A tryptophan on one of the target's helices marked the binding site, sharing a nonpolar patch with a leucine and a phenylalanine, with an arginine and several glutamines nearby. The target was an Activator of Hsp90 ATPase homologue 1/2-like C-terminal domain-containing protein from Planctomycetota, and the binder was a 112-residue nanobody.

Target sequence: MKEVRGPVGFSTEIWIGAPLPRVWQLATKGAWLDQFFTTATSGNLDAPGRVRLSWGDIQEEVEVLSSAWEKKTVFRWVAYQLKYATRVTFALKAKPGMTLFSISESGWKRDAAGVESSLHHAIGWTHFLAQLKAFAQFGVQLRG

Starting nanobody sequence: EVQLVESGGGLVQAGGSLRLSCVASGIIIRNRYMAWYRQPPGNERDWVATIFYKHLVYADSVKGRFTVSRDNAKNTLYLQMNSLEPEDTATYYCWDADTNIWGQGTLVTVSS

Structure prediction before any mutation:
């Protein structure tokens, strides 16, 4: 059996029945992330810089590497239970009244710890997409 | 032909209050993501406050002093500004995210 080379990653996405400018604001502005995703956010994901995401006592430091307005934001953070960073990409595409919101993450080593961490993140980002869809379309906070 | 028209700006002494209005036509504002921004003289446009469904969010610099609200029957967005400071001097703009339409702005000048 040939060995699969390269880092582990995933991609997941959801169609959101809301216009792209709305979805961009909700997914990148920290004041909005605090309404449906985090309990506190120290900044915004729409410009390069450091942002702290908090869920109660749990805090994650994020470094936004680049952001293209209403198209894409790329950031890195230390992966769950690991000592190295992975790269996350939010990507948005539009059609009338609808937004395709895609999240990809890569950079895990192909070992047991890396694979386990990647699965944990895939589940977490899929939950984020569901929360974002509900909030963007209906103003409903699924968490709480 | 979506239009947003701001009004209510003017000259006010520090510590005073003003209410800005943004009348919308061509859209029904209920539940929409709508925001107030401001542009101080010689500076970039800064976010002030947003309303979306029942949710209200504010820039740190205006929390506790400004309140955003809307009257669906009048299709009008409001910004109530209390305890005004000279640094609040700016042209205030109404914005609708879904259409990416801006109003023409209304000037607020706060004298010391």
């Amino acid at each position: 059996m040939k060995e699969v080379r390269g880092p582990v990653g995933f991609s997941t996405e959801i169609w959101i029945g809301a216009p792209l400018p709305r979805v961009w604001q909700l997914a990148t502005k920290g004041a909005w992330l605090d309404q449906f995703f985090t309990t506190a956010t120290s900044g915004n994901l729409d410009a390069p810089g450091r942002v702290r995401l908090s869920w109660g006592d749990i805090q994650e430091e994020v470094e936004v590497l680049s952001s293209a307005w209403e198209k894409k934001t790329v950031f890195r953070w230390v992966a769950y239970q690991l000592k190295y960073a992975t790269r996350v990409t939010f990507a948005l595409k539009a059609k009338p009244g609808m937004t395709l919101f895609s999240i990809s993450e890569s950079g895990w080593k192909r070992d047991a710890a890396g694979v386990e961490s990647s699965l944990h993140h895939a589940i977490g980002w899929t939950h984020f997409l569901a929360q974002l869809k509900a909030f963007a379309q209906f103003g409903v906070q699924l968490r709480g | 032909e979506v239009q947003l028209v701001e009004s209510g700006g003017g000259l006010v002494q520090a510590g005073g209050s003003l209410r800005l209005s943004c009348v919308a036509s061509g859209i029904i504002i209920r539940n929409r993501y709508m925001a107030w921004y401001r542009q101080p003289p010689g500076n970039e446009r800064d976010w002030v406050a947003t309303i979306f469904y029942k949710h209200l969010v504010y820039a740190d610099s205006v929390k506790g002093r400004f309140t955003v609200s809307r009257d669906n029957a009048k299709n009008t967005l409001y910004l109530q500004m209390n305890s005004l400071e000279p640094e609040d001097t700016a042209t205030y703009y109404c914005w609708d995210a879904d259409t990416n339409i801006w109003g023409q702005g209304t000037l607020v000048t706060v004298s010391s």

All structures and effects on binding were computed estimates, presumably reasonable but never measured. Numbering is sequential along each chain and follows no antibody scheme.

At the start, target Trp32 was surrounded by binder Tyr33 from CDR1 and Thr50, Phe52, His55 and Val57 from CDR2, while Asp98 in CDR3 paired with target Arg22. Each round's mutations were made in the baseline, the best nanobody up to that point.

## Round 1

Tyr53Phe + Ala97Ile removed a hydroxyl and enlarged a small side chain. Tyr53 had lain against target Phe138 and Gly139 and hydrogen-bonded to the Gln137 backbone; Ala97 had only grazed target Pro21 and Arg22. The predicted direction of binding was upward, and the variant became the baseline.

Phe53 rested on target Gln137, Phe138 and Gly139, and Ile97 on Pro21, Arg22 and Gln25. The added packing may have outweighed the losses, which included the contacts of binder Trp95 and the Tyr33 hydrogen bond with target Gln25.

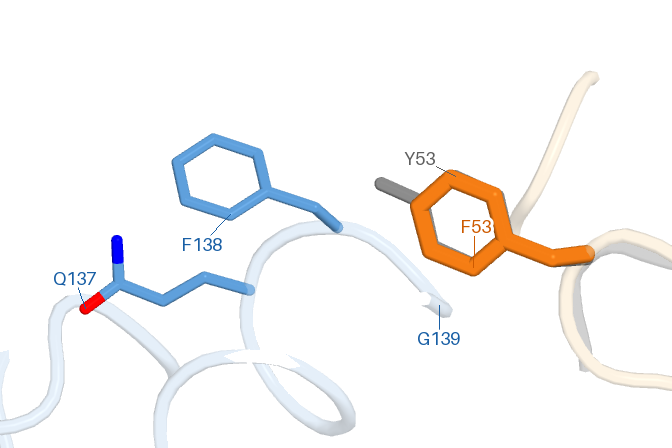
Tyr53Phe is shown with target Gln137, Phe138 and Gly139, the old side chain in gray, the new in orange and the target in blue. Here and below, any dashes link polar atoms that lie close in one sampled model; the discussion ignores those that don't recur across predictions.

## Round 2

Phe53Leu + Ile97His + Asp98Pro replaced both new residues and the aspartate that touched target Pro19 and formed a salt bridge with Arg22. The combination greatly weakened predicted binding and was discarded. No reliable complex was obtained, so losing the charge pair and constraining CDR3 with proline remained only possible causes.

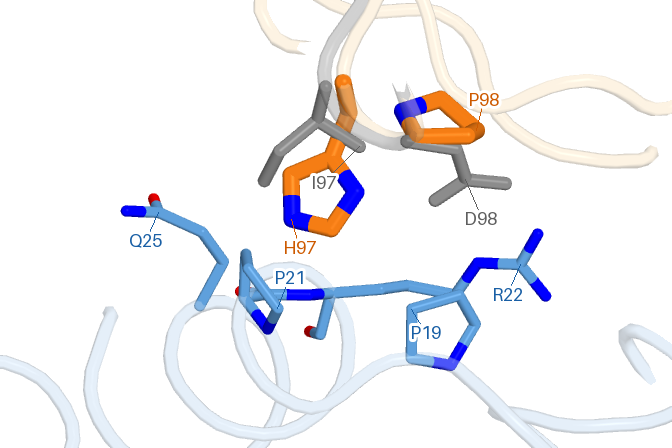
Ile97His + Asp98Pro is overlaid on the baseline pose beside target Pro19, Pro21, Arg22 and Gln25.

## Round 3

Tyr33Val + Phe52Tyr altered two central aromatics. Tyr33 had contacted target Gln25, Leu26 and Trp32, hydrogen-bonding to the last, and Phe52 had sat among target Arg22, Leu26, Trp32, Phe135 and Ala136. Within the binder, these changes sharply decreased modelled affinity, and the baseline stood. The variant could not be placed with confidence. A hydroxyl may have suited the largely nonpolar pocket poorly, or valine may have been too short.

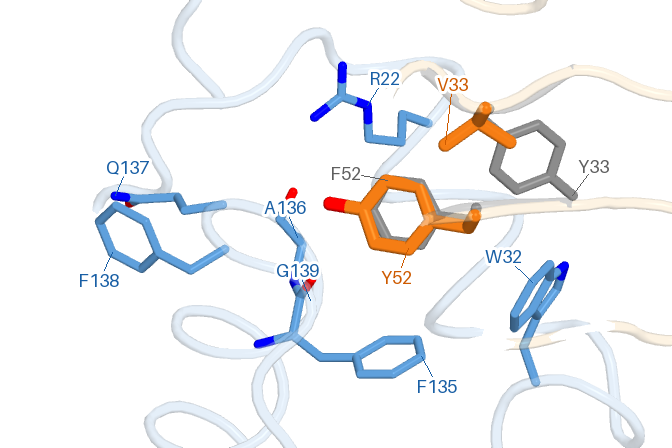
Tyr33Val + Phe52Tyr is overlaid on the baseline pose near target Arg22, Trp32, Phe135 and Ala136.

## Round 4

Tyr33Trp + Leu56Ile enlarged the ring facing target Gln25, Leu26 and Trp32 and replaced a leucine that only brushed target Gln35. Introducing the pair gave a steep decline in predicted binding, and it was dropped.

Trp33 reached target Arg22 but lacked the hydrogen bond to Trp32, and Ile56 made no consistent contact. Binder Phe52 lost its packing with target Leu26, as did binder His55 with target Gly139, suggesting that the bulkier ring displaced its neighbours.

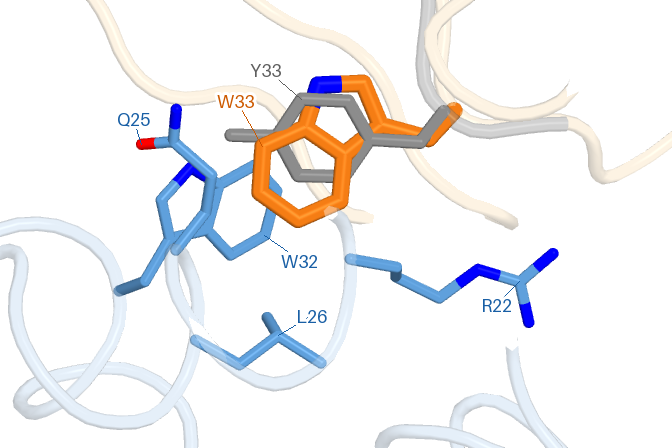
Tyr33Trp is shown with target Arg22, Gln25, Leu26 and Trp32.

## Round 5

Phe52Trp + Phe53Ile changed the ring in the pocket by target Trp32 and Phe135 and the ring lying along target Gln137 to Gly139. The variant was expected to bind far more weakly than the baseline and was set aside.

Trp52 kept the pocket contacts and added target Gly139, which Ile53 scarcely reached. Binder Trp47 gained target Lys29 and Ala31, but binder Tyr33 traded packing on target Leu26 for a hydrogen bond to Gln25, and the salt bridge broke. The extra contacts perhaps reflected a shifted, poorer fit.

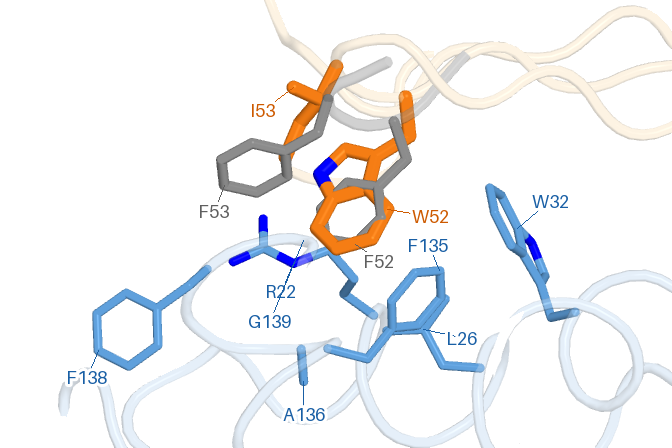
Phe52Trp + Phe53Ile is shown with target Arg22, Leu26, Trp32, Phe135, Ala136, Phe138 and Gly139.

## Round 6

In His55Phe + Ile97Asp, the outgoing histidine had touched target Trp32, Phe135, Gly139 and Gln141 and hydrogen-bonded to the Gly139 backbone. The isoleucine had covered target Pro21, Arg22 and Gln25. Relative to the baseline, the computed outcome was a large loss, and neither mutation was kept. With no dependable pose, the cause was unclear, although a short carboxylate would poorly replace nonpolar packing against proline.

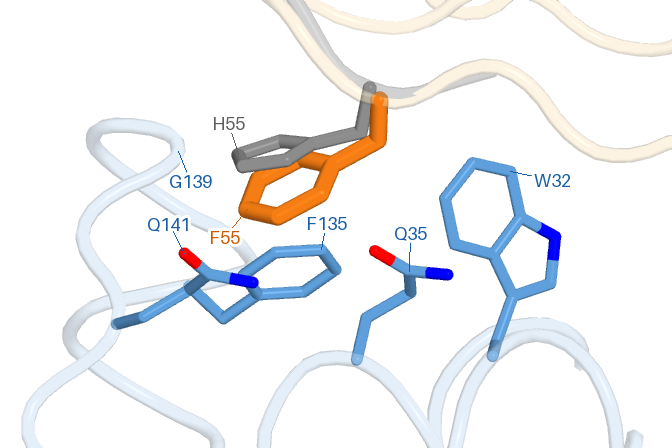
His55Phe is overlaid on the baseline pose beside target Trp32, Gln35, Phe135, Gly139 and Gln141.

## Round 7

Tyr33Arg + Val57Ala + Ile97Phe replaced the tyrosine beside target Leu26 and Trp32, the valine against target Ala31, Trp32 and Gln35, and the isoleucine over target Pro21. Predicted binding moved sharply downward, leaving the baseline in place. The binding geometry was uncertain, but a positive charge near target Arg22 and reduced cover for Trp32 were both plausible costs.

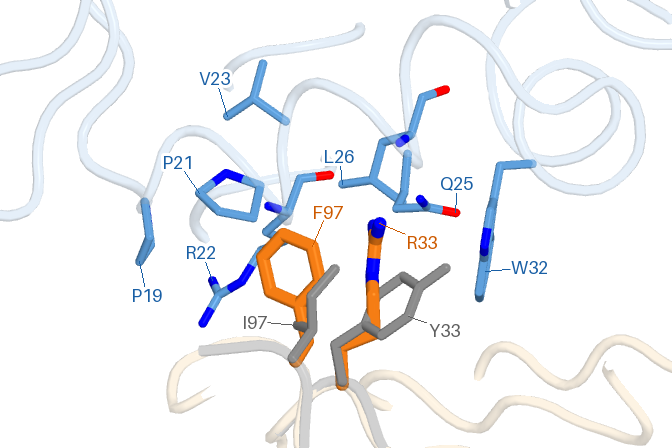
Tyr33Arg + Ile97Phe is overlaid on the baseline pose near target Pro21, Arg22, Gln25, Leu26 and Trp32.

## Round 8

His55Ser + Ile97Pro removed the ring spanning target Trp32, Phe135, Gly139 and Gln141 and the branched chain on target Pro21, Arg22 and Gln25. The pair weakened modelled binding and was not retained.

Ser55 reached only target Trp32, and Pro97 just skimmed Pro21. Binder Tyr33 and Trp95 recovered their original interactions with target Gln25, apparently too little to offset the lost packing.

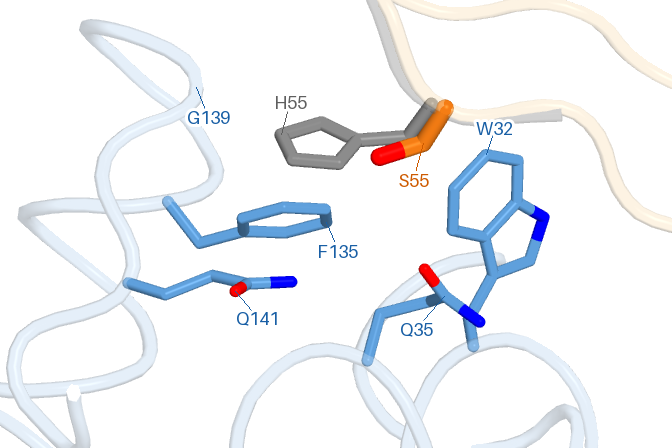
His55Ser is shown with target Trp32, Gln35, Phe135, Gly139 and Gln141.

## Round 9

Tyr33Ile + Ile97Glu replaced the tyrosine hydrogen-bonded to target Trp32 and the isoleucine against target Pro21, Arg22 and Gln25. These changes greatly decreased the binder's predicted affinity and were rejected. No trustworthy contacts were available to explain this. Branching near the backbone at binder position 33, or charge at 97, may have fitted poorly.

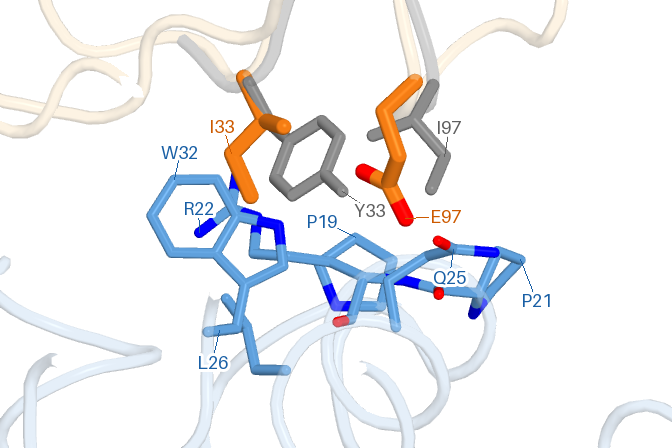
Tyr33Ile + Ile97Glu is overlaid on the baseline pose near target Pro21, Arg22, Gln25, Leu26 and Trp32.

## Round 10

Tyr33Phe + Thr50Asn + Asp98Tyr altered two neighbours of target Trp32 and the salt-bridge partner of target Arg22. Introducing them produced a large decline in computed binding, so the baseline was kept.

Phe33 and Asn50 preserved their predecessors' packing, though without the tyrosine's hydrogen bond, and Tyr98 held only target Pro19. Binder Phe52 and Ile97 lost target Leu26 and Arg22, respectively. The missing salt bridge was a likely contributor.

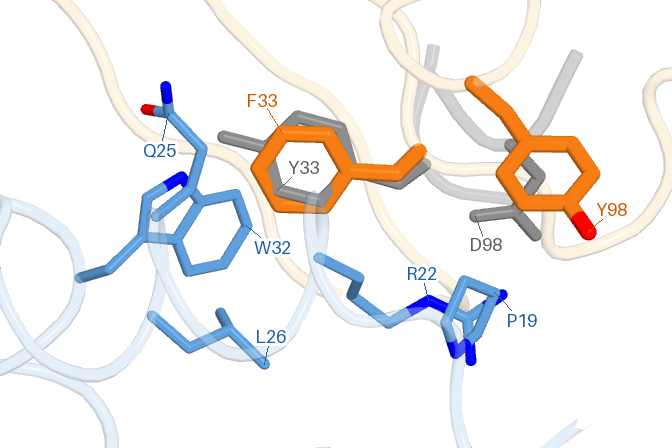
Tyr33Phe + Asp98Tyr is shown with target Pro19, Arg22, Gln25, Leu26 and Trp32.

## Round 11

Phe53Ser + Asp98Met removed the ring along target Gln137 to Gly139 and the charge facing target Arg22. The variant was predicted to bind much more weakly than the baseline and was discarded. It had no well-defined pose, but methionine cannot form a salt bridge, which again suggested a role for that charge pair.

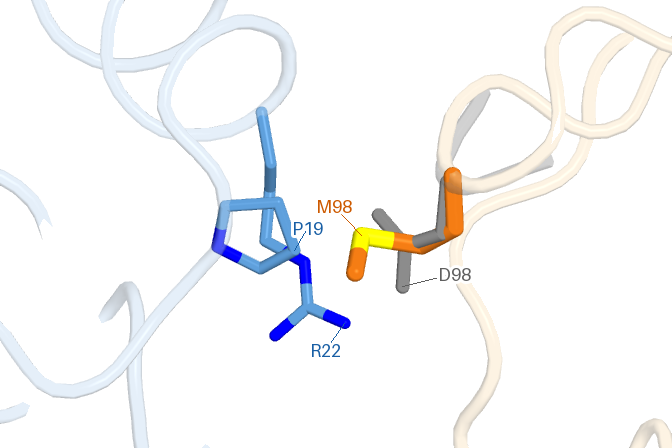
Asp98Met is overlaid on the baseline pose beside target Pro19 and Arg22.

## Round 12

Tyr33Leu + His55Phe put nonpolar side chains in place of residues that had hydrogen-bonded to target Trp32 and the Gly139 backbone, respectively. Compared with the baseline, the predicted outcome was a gain, and both mutations were carried forward.

Leu33 fitted against target Arg22, Gln25, Leu26 and Trp32, and Phe55 kept the histidine's packing partners. Packing on target Arg22 also passed from binder Ile97 to Asp98. Nonpolar cover around target Trp32 apparently compensated for both hydrogen bonds. Since Phe55 was accommodated here, the loss in round 6 probably arose from Asp97 or from pairing Phe55 with Tyr33.

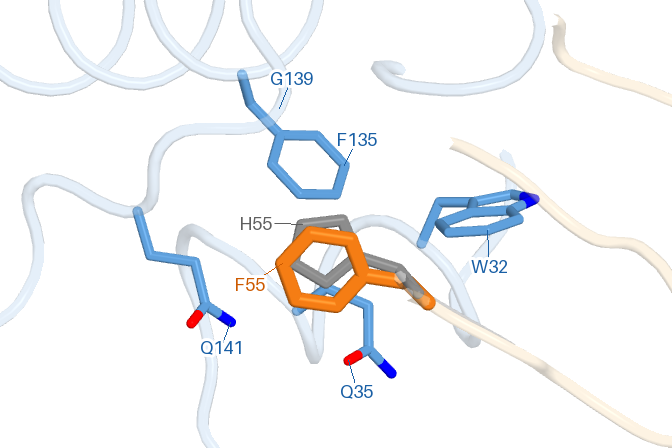
His55Phe is shown with target Trp32, Gln35, Phe135, Gly139 and Gln141.

## Round 13

Thr50Gly + Phe53Glu + Asn100Thr changed a threonine touching target Trp32, a ring that by now rested on target Phe138 and Gly139, and an asparagine with no stable contact. Predicted binding moved upward, and this variant became the baseline.

Gly50 hardly met target Trp32, Glu53 kept only Gly139, and Thr100 gained Pro21. Binder framework residue Trp47 settled against target Lys29 and Ala31, possibly because glycine left room for a closer approach. The individual contributions were not separated.

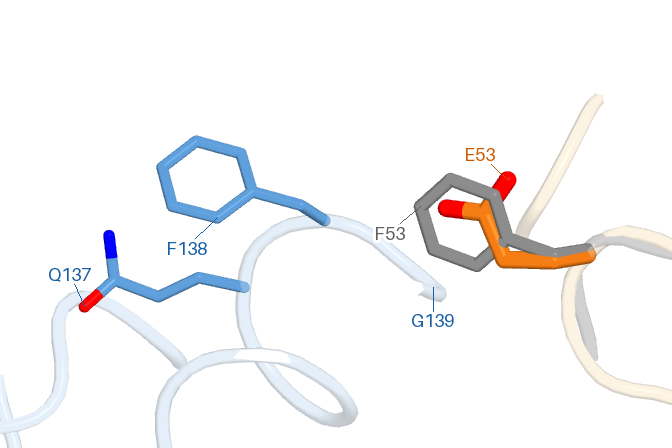
Phe53Glu is shown with target Gln137, Phe138 and Gly139.

## Round 14

Ile97Phe + Asp98Glu enlarged the residue on target Pro21 and Gln25 and lengthened the acid contacting target Pro19 and Arg22. The pair weakened predicted binding and was not adopted.

Glu98 preserved the aspartate's contacts, including the salt bridge, but Phe97 held only target Gln25. Binder Thr100 also lost target Pro21, and binder Leu33 lost target Leu26, suggesting that the added bulk loosened the surrounding fit.

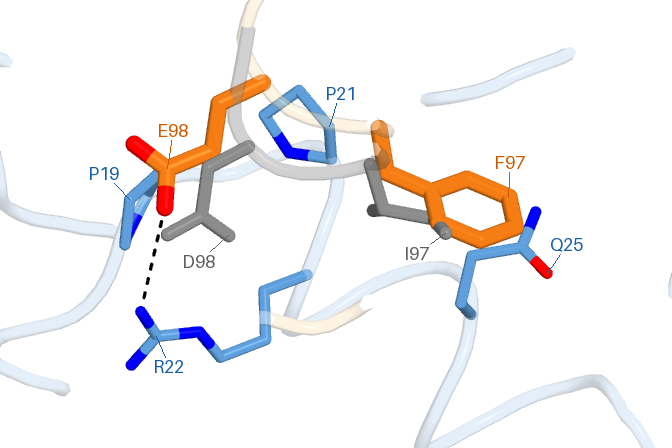
Ile97Phe + Asp98Glu is shown with target Pro19, Pro21, Arg22 and Gln25.

## Round 15

Gly50Asp + Phe52Leu + Val57His changed three residues around target Trp32: the glycine that grazed it, the phenylalanine in the adjoining pocket and the valine that also met target Ala31 and Gln35. The binder's modelled affinity decreased greatly, and the baseline stood. No convincing complex emerged. Polar groups beside the tryptophan or an underfilled pocket could have been responsible.

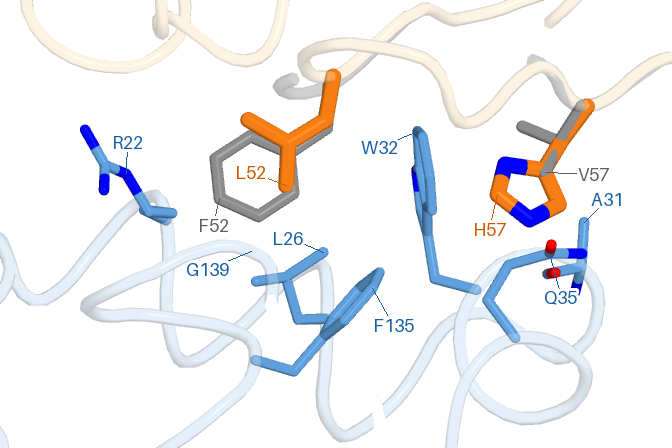
Phe52Leu + Val57His is overlaid on the baseline pose near target Leu26, Ala31, Trp32, Gln35 and Phe135.

## Round 16

Ile51Val + Thr100Asn shortened a residue in marginal contact with target Trp32 and reverted the threonine on target Pro21. Introducing the pair gave no appreciable shift in predicted binding, and the baseline was retained. Val51 remained marginal and Asn100 had no steady partner, suggesting that Thr100 had contributed little in round 13.

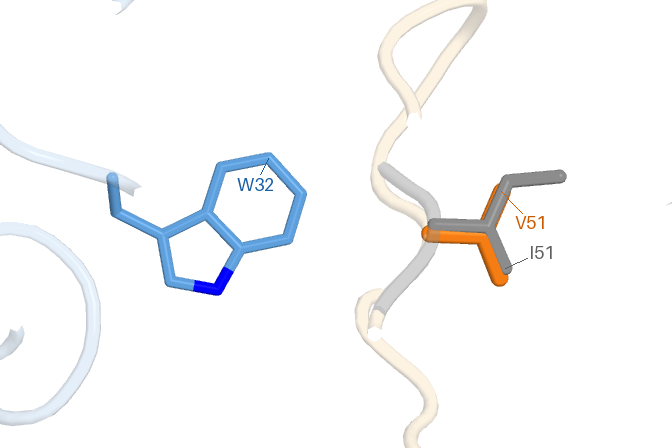
Ile51Val is shown with target Trp32.

## Final design and site preferences

The best design came from round 13 and was predicted to bind far better than the start. It carried Tyr33Leu + Thr50Gly + Tyr53Glu + His55Phe + Ala97Ile + Asn100Thr, and its interface was modelled with confidence.

Final nanobody sequence: EVQLVESGGGLVQAGGSLRLSCVASGIIIRNRLMAWYRQPPGNERDWVAGIFEKFLVYADSVKGRFTVSRDNAKNTLYLQMNSLEPEDTATYYCWDIDTTIWGQGTLVTVSS

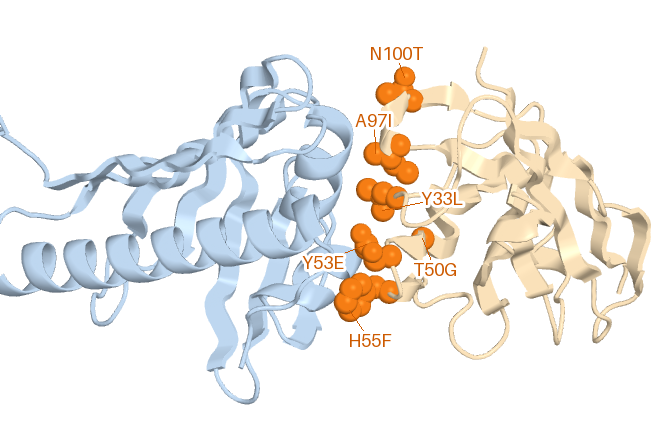
The final complex is shown with the target in pale blue, the binder in pale orange and side chains differing from the start as orange spheres.

The predictions favored a closely fitted nonpolar surface around target Trp32, Leu26 and Phe135. On the binder, this meant leucine at 33, phenylalanine at 52 and 55, and valine at 57, with glycine at 50 and Trp47 reaching target Lys29 and Ala31. In CDR3, they favored isoleucine at 97 against target Pro21 and Gln25, Trp95 also on Gln25, and aspartate at 98 paired with target Arg22. Binder position 53 accepted either a ring or glutamate, and positions 51 and 100 seemed to tolerate modest changes.

Because mutations always came in groups, the features to avoid were inferred. In the binder, the predictions disfavored replacing Phe52, removing the charge at 98, shrinking 55, and placing an acid, a ring or proline at 97. Hydrophobicity alone did not appear sufficient at 33, where valine, isoleucine, phenylalanine and tryptophan, like arginine, occurred only in variants predicted to bind far more weakly.